# A nanobody against the loops of a DUF6385 domain

The starting design was a 122-residue nanobody, modelled lying across several loops of a DUF6385 domain-containing protein from Actinomycetes.

Target sequence: MRESHTAILERRNALDHDHLTEPFECAWASEATFYVYPTGPGPAVRLRAECSADGQRWVPHGADTEVAADGSGARLPLSHFDGWLRLRLSRSDDSATTVAYDVYLTLKE

Starting nanobody: QVQLQESGGGLVQAGGSLRLSCAASGTTSGILLGGWYRQAPGKERELVASIDKKGNAYYADSVKGRFTISRDNAKNTVYLQMNSLKPEDTAVYYCAVLILSEDVPGRYDMYWGQGTQVTVSS

Backbone model:
């Protein structure tokens, strides 16, 4: 039976600039998905995955998507990653308002 | 337990104004984040405006300069003042609010209104 794991990475309510989730070790996994759910009304948030071999130095994975400003959530499935993952959440609007999101990472062997 | 009372929609001529209200009751906690979405037939739902506890606001580009979101914390109410209305503003408008749960420490709950029709005739 293949192993699976779900981690709650963030319970966020202040996203007025780029934010990086805590690094998560995932070398054992072959599949990963970030899930981001808005928990209140707010503008769209861009999601970009980053990966790292050593947990300290980061490069873009290349996968990105957006949590649309429609109150639904987003998933970002990933393959071809090693070591460590994190998610960069950023805004393209220029407002100072707070946005609130939960971030999950699911991993599968 | 938490209930949202929406009001203020209806039929208006282009160039007119409406004010939407969304009052939260059934809780002693204040609204952390509030906003309005809208959905026209055959279109995806979109965020129109949102406001945080400090009063900082976001507006969709299509409504900037015409709509103003505000809040009255004493009434636990969020308002959307819609001026210079256009036929393309015709949609169902949904209030959404984030309120701190009194039952589960540290948990926030999102509540949605049932929707209010706004129709702008030319």
């Amino acid at each position: 039976m293949r192993e699976s794991h779900t981690a709650i990475l963030e319970r966020r309510n202040a996203l007025d600039h780029d934010h990086l989730t805590e690094p998560f070790e995932c070398a054992w996994a072959s599949e990963a998905t970030f899930y981001v759910y808005p928990t209140g009304p707010g503008p769209a948030v861009r999601l970009r995955a980053e990966c790292s071999a050593d947990g300290q130095r980061w490069v873009p994975h290349g996968a990105d998507t957006e949590v649309a400003a429609d109150g639904s959530g987003a998933r970002l499935p990933l393959s071809h990653f090693d070591g460590w993952l994190r998610l960069r959440l950023s805004r393209s609007d220029d407002s100072a308002t707070t946005v609130a999101y939960d971030v999950y990472l699911t991993l599968k062997e | 337990q938490v209930q949202l009372q929406e009001s203020g929609g209806g039929l208006v001529q282009a160039g007119g104004s409406l004010r939407l209200s969304c009052a939260a009751s059934g809780t002693t906690s204040g609204i952390l984040l509030g906003g309005w979405y809208r959905q026209a037939p055959g279109k995806e739902r979109e965020l129109v405006a949102s406001i945080d506890k400090k009063g900082n606001a976001y507006y969709a580009d299509s409504v900037k300069g015409r709509f103003t979101i505000s809040r009255d914390n004493a009434k636990n109410t969020v308002y959307l003042q819609m001026n210079s209305l256009k036929p393309e503003d015709t949609a169902v408008y949904y209030c959404a609010v984030l309120i701190l749960s009194e039952d589960v420490p540290g948990r926030y709950d999102m509540y949605w209104g049932q929707g209010t029709q706004v129709t702008v005739s030319s």

With each chain numbered sequentially, the target's T39–P43 loop ran through the middle of the site, where P41 was surrounded by the binder's L33, Y37, S50 and M110. CDR2 lay along the target's D93–T98 stretch, while framework residues Y37, R45 and L47 met its A69–G71 loop.

All structures and binding changes here came from computational prediction, not measurement. Each variant was built on the running best and compared with it.

## CDR2 and the rim of the P41 loop

In D52→V + L98→F, the binder's D52 had hydrogen-bonded to the side chain and backbone of target T98, and its L98 had rested against target T39 and G40. Predicted affinity was far lower than for the starting design, and no reliable binding mode emerged. Valine cannot replace those hydrogen bonds, and phenylalanine may have crowded the loop; either could have been responsible.

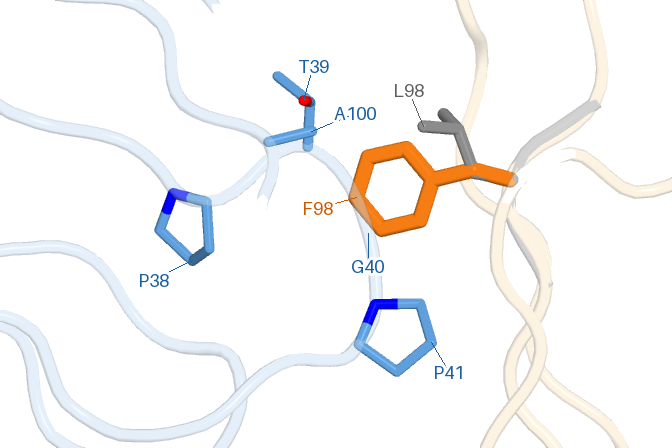
L98→F laid onto the earlier pose near target T39, G40 and P41, with the old side chain gray, the new one orange and target residues blue. These views use one predicted model apiece and draw its polar contacts as dashes; the discussion ignores those that don't recur across predictions.

D52→T + N56→Q changed the same aspartate along with N56, which had touched target A96 and T97 and hydrogen-bonded to T97 through its backbone. This variant was expected to bind much less strongly, and it could not be placed with confidence. Threonine is polar, but may lack the reach and charge to stand in for aspartate, though glutamine's part was not separated.

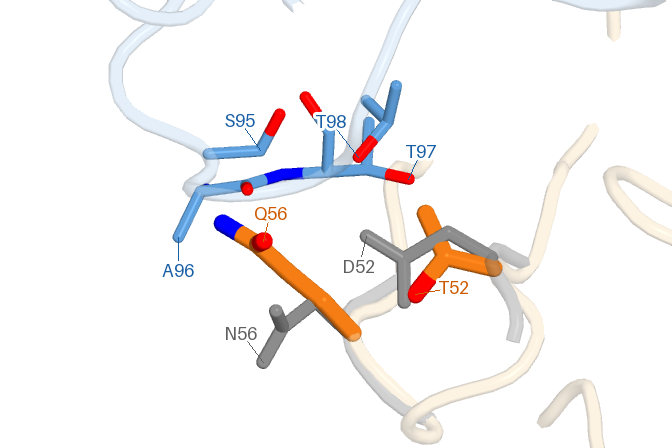
D52→T and N56→Q laid onto the earlier pose beside target S95–T98.

A57→Q + M110→Y replaced an alanine that only grazed target S95 and T97, and a methionine lying over target T39, G40 and P41. The binder was predicted to match the running best, so neither substitution was kept. Q57 stayed peripheral and Y110 covered the same residues, while the binder's L98 lost touch with G40. The ring apparently fitted without adding much.

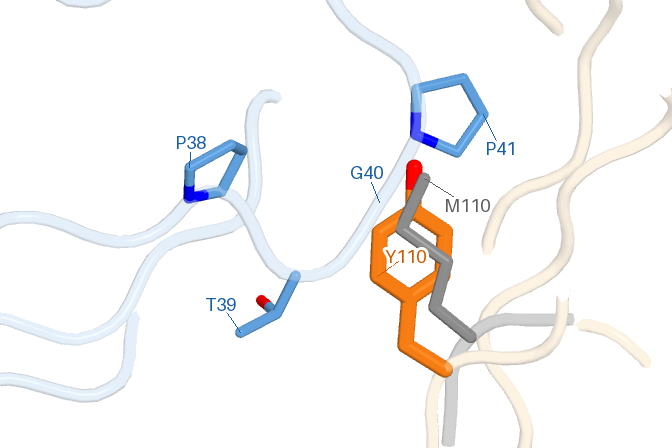
M110→Y beside target P38–P41.

L33→F + M110→I altered that methionine and the CDR1 leucine that had contacted target P41, T98 and A100. The predicted effect on binding was strongly unfavorable, with no dependable pose. A rigid ring between the target's loops, or a β-branched residue against P41, may have fitted poorly.

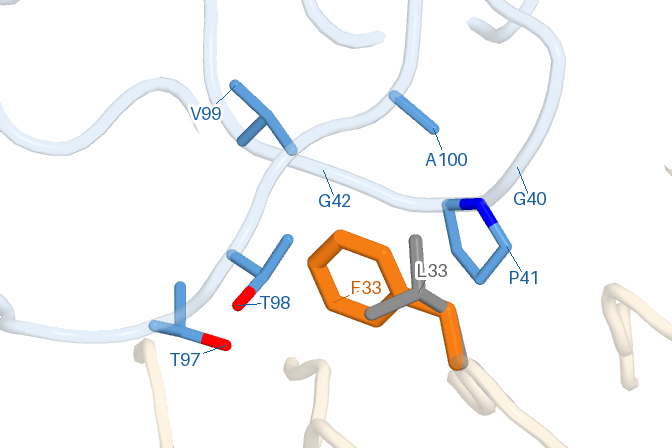
L33→F laid onto the earlier pose among target P41, T98 and A100.

## The A96–T97 edge and the CDR3 tip

N56→Y + R107→D changed the asparagine alongside target A96 and T97, and a CDR3 arginine with no steady target contact. Predicted affinity was higher, and this became the running best. Y56 kept the asparagine's contacts, while D107 formed a salt bridge with target R11 and touched R12. The binder's G106 gained a backbone hydrogen bond to R12, and Y108 reached R12 and T39, although L98 lost G40. Reversing the charge plausibly drew CDR3 toward the arginine pair, but the tyrosine may also have contributed.

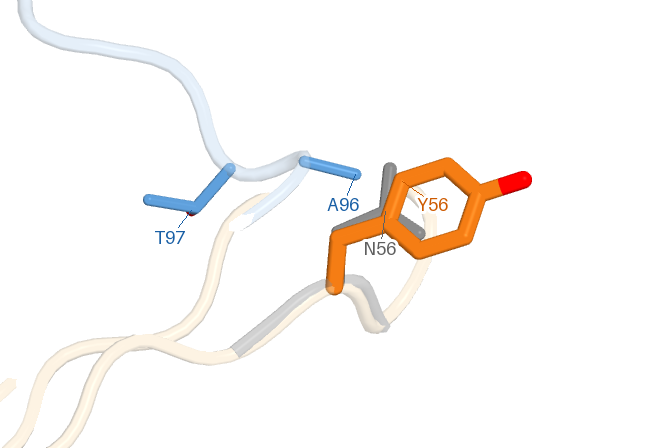
N56→Y beside target A96 and T97.

## Around P41 and along the T97–T98 backbone

In S50→N + L98→F, the binder's serine had sat against target P41 and its leucine against T39. The variant was predicted to bind far less strongly and yielded no trustworthy pose. Both substitutions added bulk beside the same loop, so crowding was a reasonable guess.

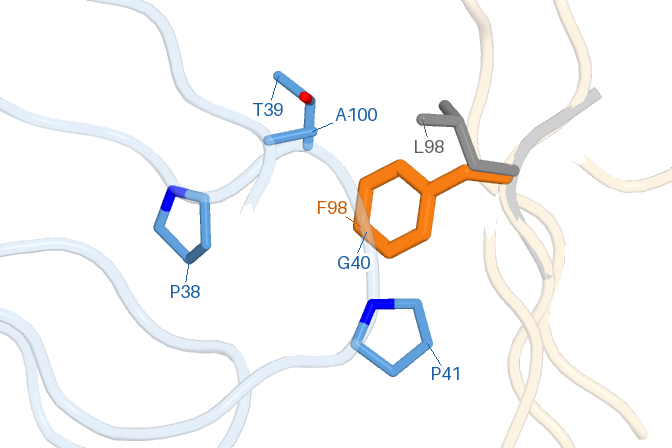
L98→F laid onto the earlier pose beside target P38–P41 and A100.

Y56→F + A96→D removed the hydroxyl from the tyrosine beside target A96 and T97, and put a charge at the binder's own A96, which had just brushed P41. This binder was predicted to fall well short of the running best, and its placement was uncertain. Burying a carboxylate near proline seemed the likelier cost, though the hydroxyl was not tested alone.

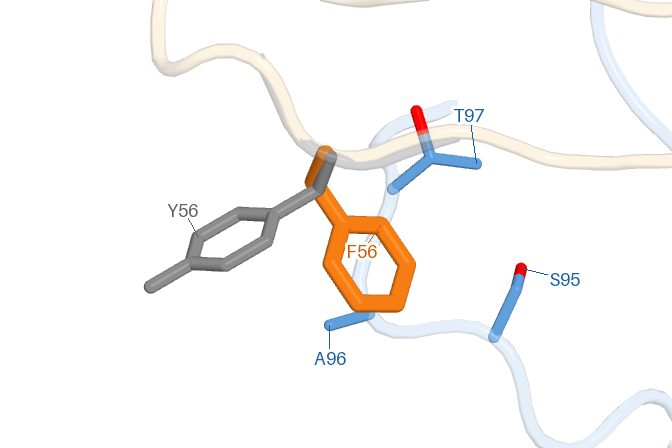
Y56→F laid onto the earlier pose beside target S95, A96 and T97.

M110→F, on its own, replaced a methionine then touching target T39 and G40. The predicted effect was neutral, and the running best stood. F110 contacted only T39, suggesting that in this setting a ring was tolerated but offered no advantage.

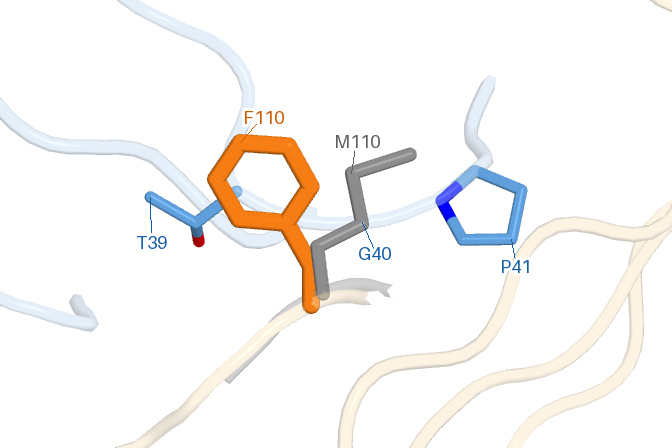
M110→F beside target T39, G40 and P41.

D52→G + Y56→H removed the binder's side chain that hydrogen-bonded to the target's T98 backbone and changed the ring beside target A96 and T97. Computed affinity was far lower, and no convincing complex formed. Glycine has no side chain to accept that bond and may have loosened CDR2, though histidine could have shared the blame.

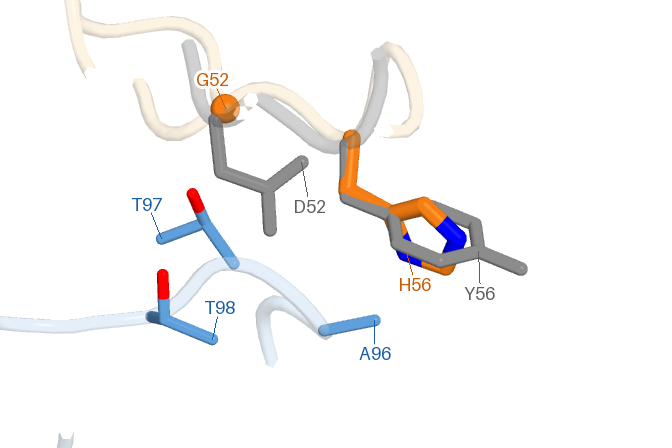
D52→G and Y56→H laid onto the earlier pose beside target A96, T97 and T98.

## CDR1 and the residues flanking P41

L33→N + I99→M changed the binder's leucine against target P41 and A100, and an isoleucine with no persistent target contact. The variant was predicted to bind more strongly and became the running best. N33 hydrogen-bonded to the target's T98 backbone, while M99 stayed clear of the target. The binder's Y108 gained target A100 and its M110 gained D70. Its Y37 lost D70 and G71, and its E44 no longer sat close to the like-charged D70. The new hydrogen bond and reduced repulsion could both have helped, as could an indirect effect of M99.

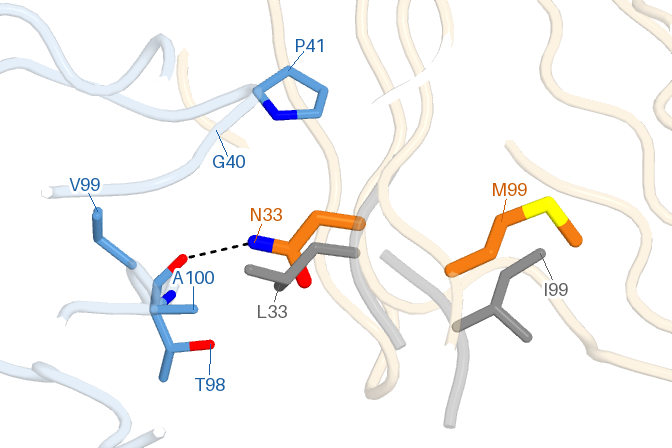
L33→N and I99→M, with target P41, T98 and A100 drawn.

S50→T + A96→L enlarged two binder residues that both touched target P41. The binder was predicted to underperform the running best. Both still met P41, T50 added G42, and N33 also reached P41. However, the binder's L47 lost G42, M110 lost P41 and Y108 lost target A100. The extra bulk seemed to displace neighbouring contacts.

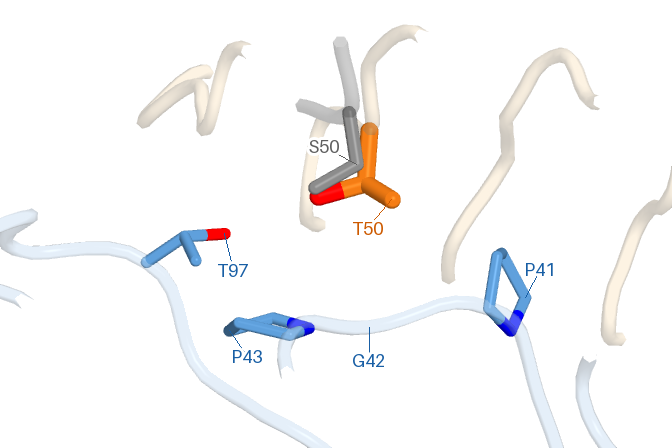
S50→T beside target P41, G42 and P43.

M110→F was then tried in the new background, where the methionine touched target G40, P41 and D70. The predicted effect was unfavorable. F110 lay over T39, G40 and P41 but not D70, and the binder's Y108 lost A100. Meanwhile N33 gained P41, and Y37 and R45 regained D70. These contacts did not clearly explain the drop, but the same substitution evidently depended on its surroundings.

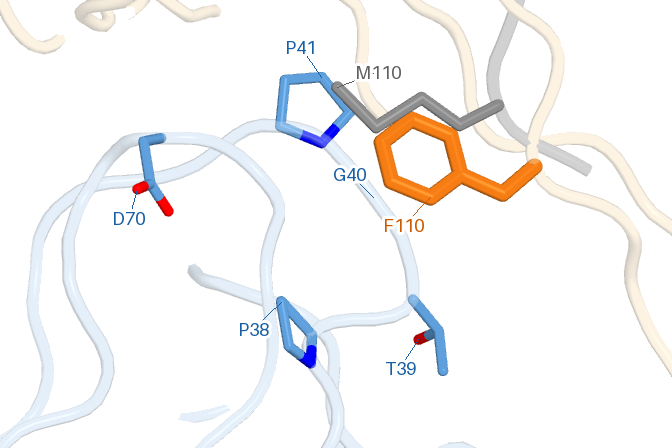
M110→F with target T39–P41 and D70.

## The CDR2 face

S50→D + D52→S swapped the binder's serine against target P41 with the aspartate then hydrogen-bonding to T97 and T98. Predicted affinity was far lower, with no well-defined pose. The composition was unchanged, but the carboxylate had presumably moved from good hydrogen-bond partners to a proline ring that offers none.

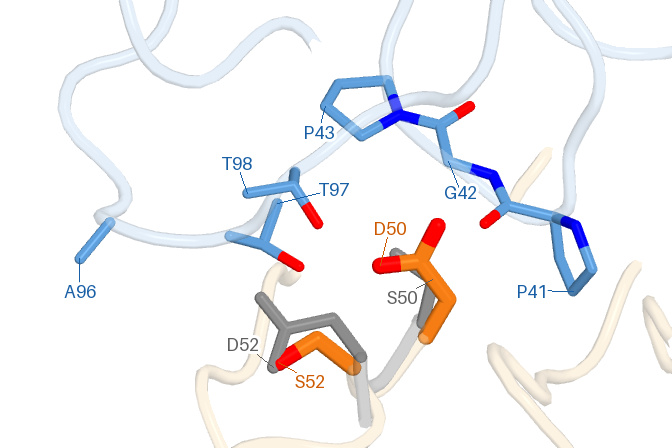
S50→D and D52→S laid onto the earlier pose near target P41, T97 and T98.

S50→A + Y58→Q changed that serine and the binder's tyrosine spanning target P43, D93 and S95. The variant was expected to bind much less strongly, and its position on the target was unresolved. Losing a broad aromatic surface that bridged two loops was a plausible cause, although the serine's hydroxyl may have mattered too.

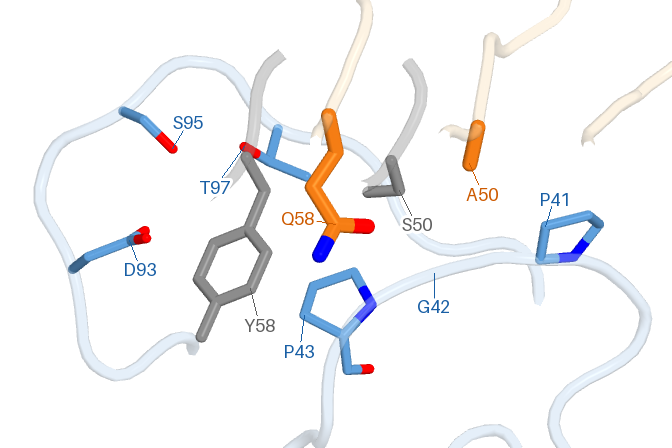
S50→A and Y58→Q near target P41, P43, D93 and S95.

## Between the P41 loop and T98–A100

N33→G + I51→L removed the binder's amide bonded to the target's T98 backbone and altered an isoleucine in marginal contact with T97. This binder was predicted to trail the running best by a wide margin, without a credible pose. Glycine may have left a gap that leucine and asparagine had each filled, or L51 may have disturbed CDR2.

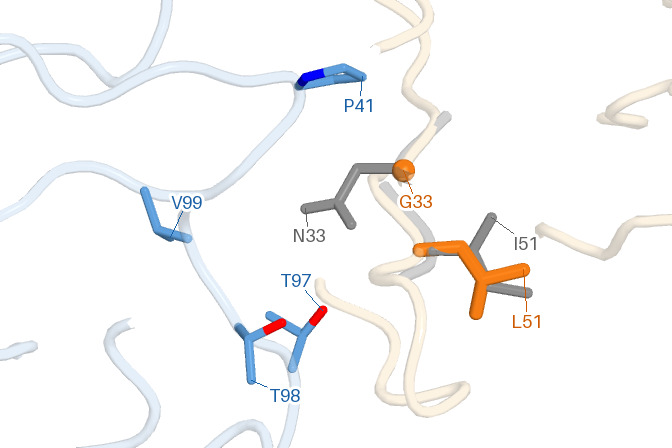
N33→G and I51→L laid onto the earlier pose near target P41, T97 and T98.

L98→M changed only the binder's leucine resting on target T39. The predicted effect was favorable, and the substitution was kept. M98 touched T39, G40 and A100. The binder's Y37 regained D70 and G71, and R45 its hydrogen bond to the D70 backbone, while Y108 lost A100 and M110 lost D70. A flexible, unbranched chain probably followed this surface better than leucine, or than the rigid phenylalanine tried in earlier pairs.

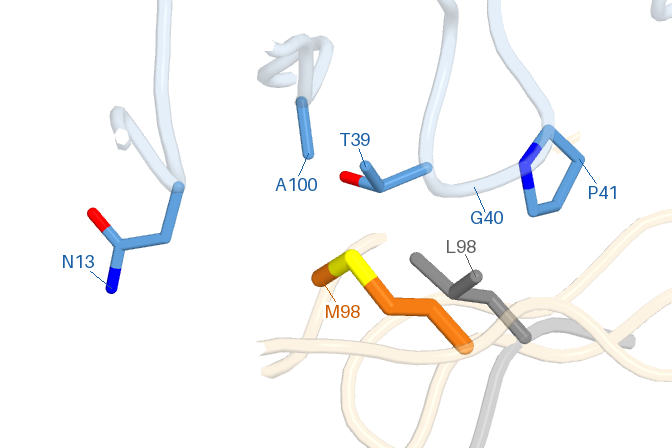
L98→M beside target T39, G40 and A100.

## What this target wants from a binder

The best design overall carried L33→N + N56→Y + L98→M + I99→M + R107→D. It was predicted to bind far better than the start, with a confidently modelled interface.

Final nanobody: QVQLQESGGGLVQAGGSLRLSCAASGTTSGILNGGWYRQAPGKERELVASIDKKGYAYYADSVKGRFTISRDNAKNTVYLQMNSLKPEDTAVYYCAVMMLSEDVPGDYDMYWGQGTQVTVSS

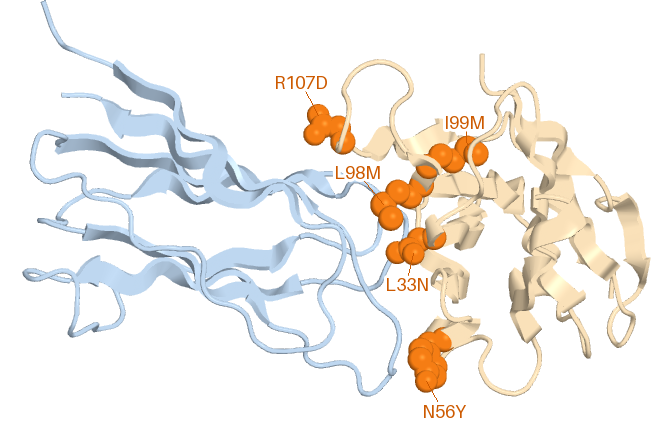
The final complex, with the target pale blue, the binder pale orange and side chains that differ from the start as orange spheres.

The predictions favored a close, uncrowded fit around target T39–P43: flexible methionines at binder positions 98 and 110, and small residues at 50 and 96. Framework Y37, R45, L47 and W112 stayed unchanged and held the target's A69–G71 loop.

Along target D93–T98, they favored the binder's D52 for hydrogen bonding and tyrosines at 56 and 58 for surface contact. Every variant lacking D52 fared far worse, though each carried a second substitution. An acidic residue at binder position 107 complemented target R11. Asparagine was favored at 33, in company with M99, although its hydrogen bond was not among the final model's contacts.

On this mostly paired evidence, the predictions argued against replacing the binder's D52 or Y58, adding bulk or charge at 50 or 96, and putting phenylalanine at 33 or 98. Rings at 110 were at best neutral.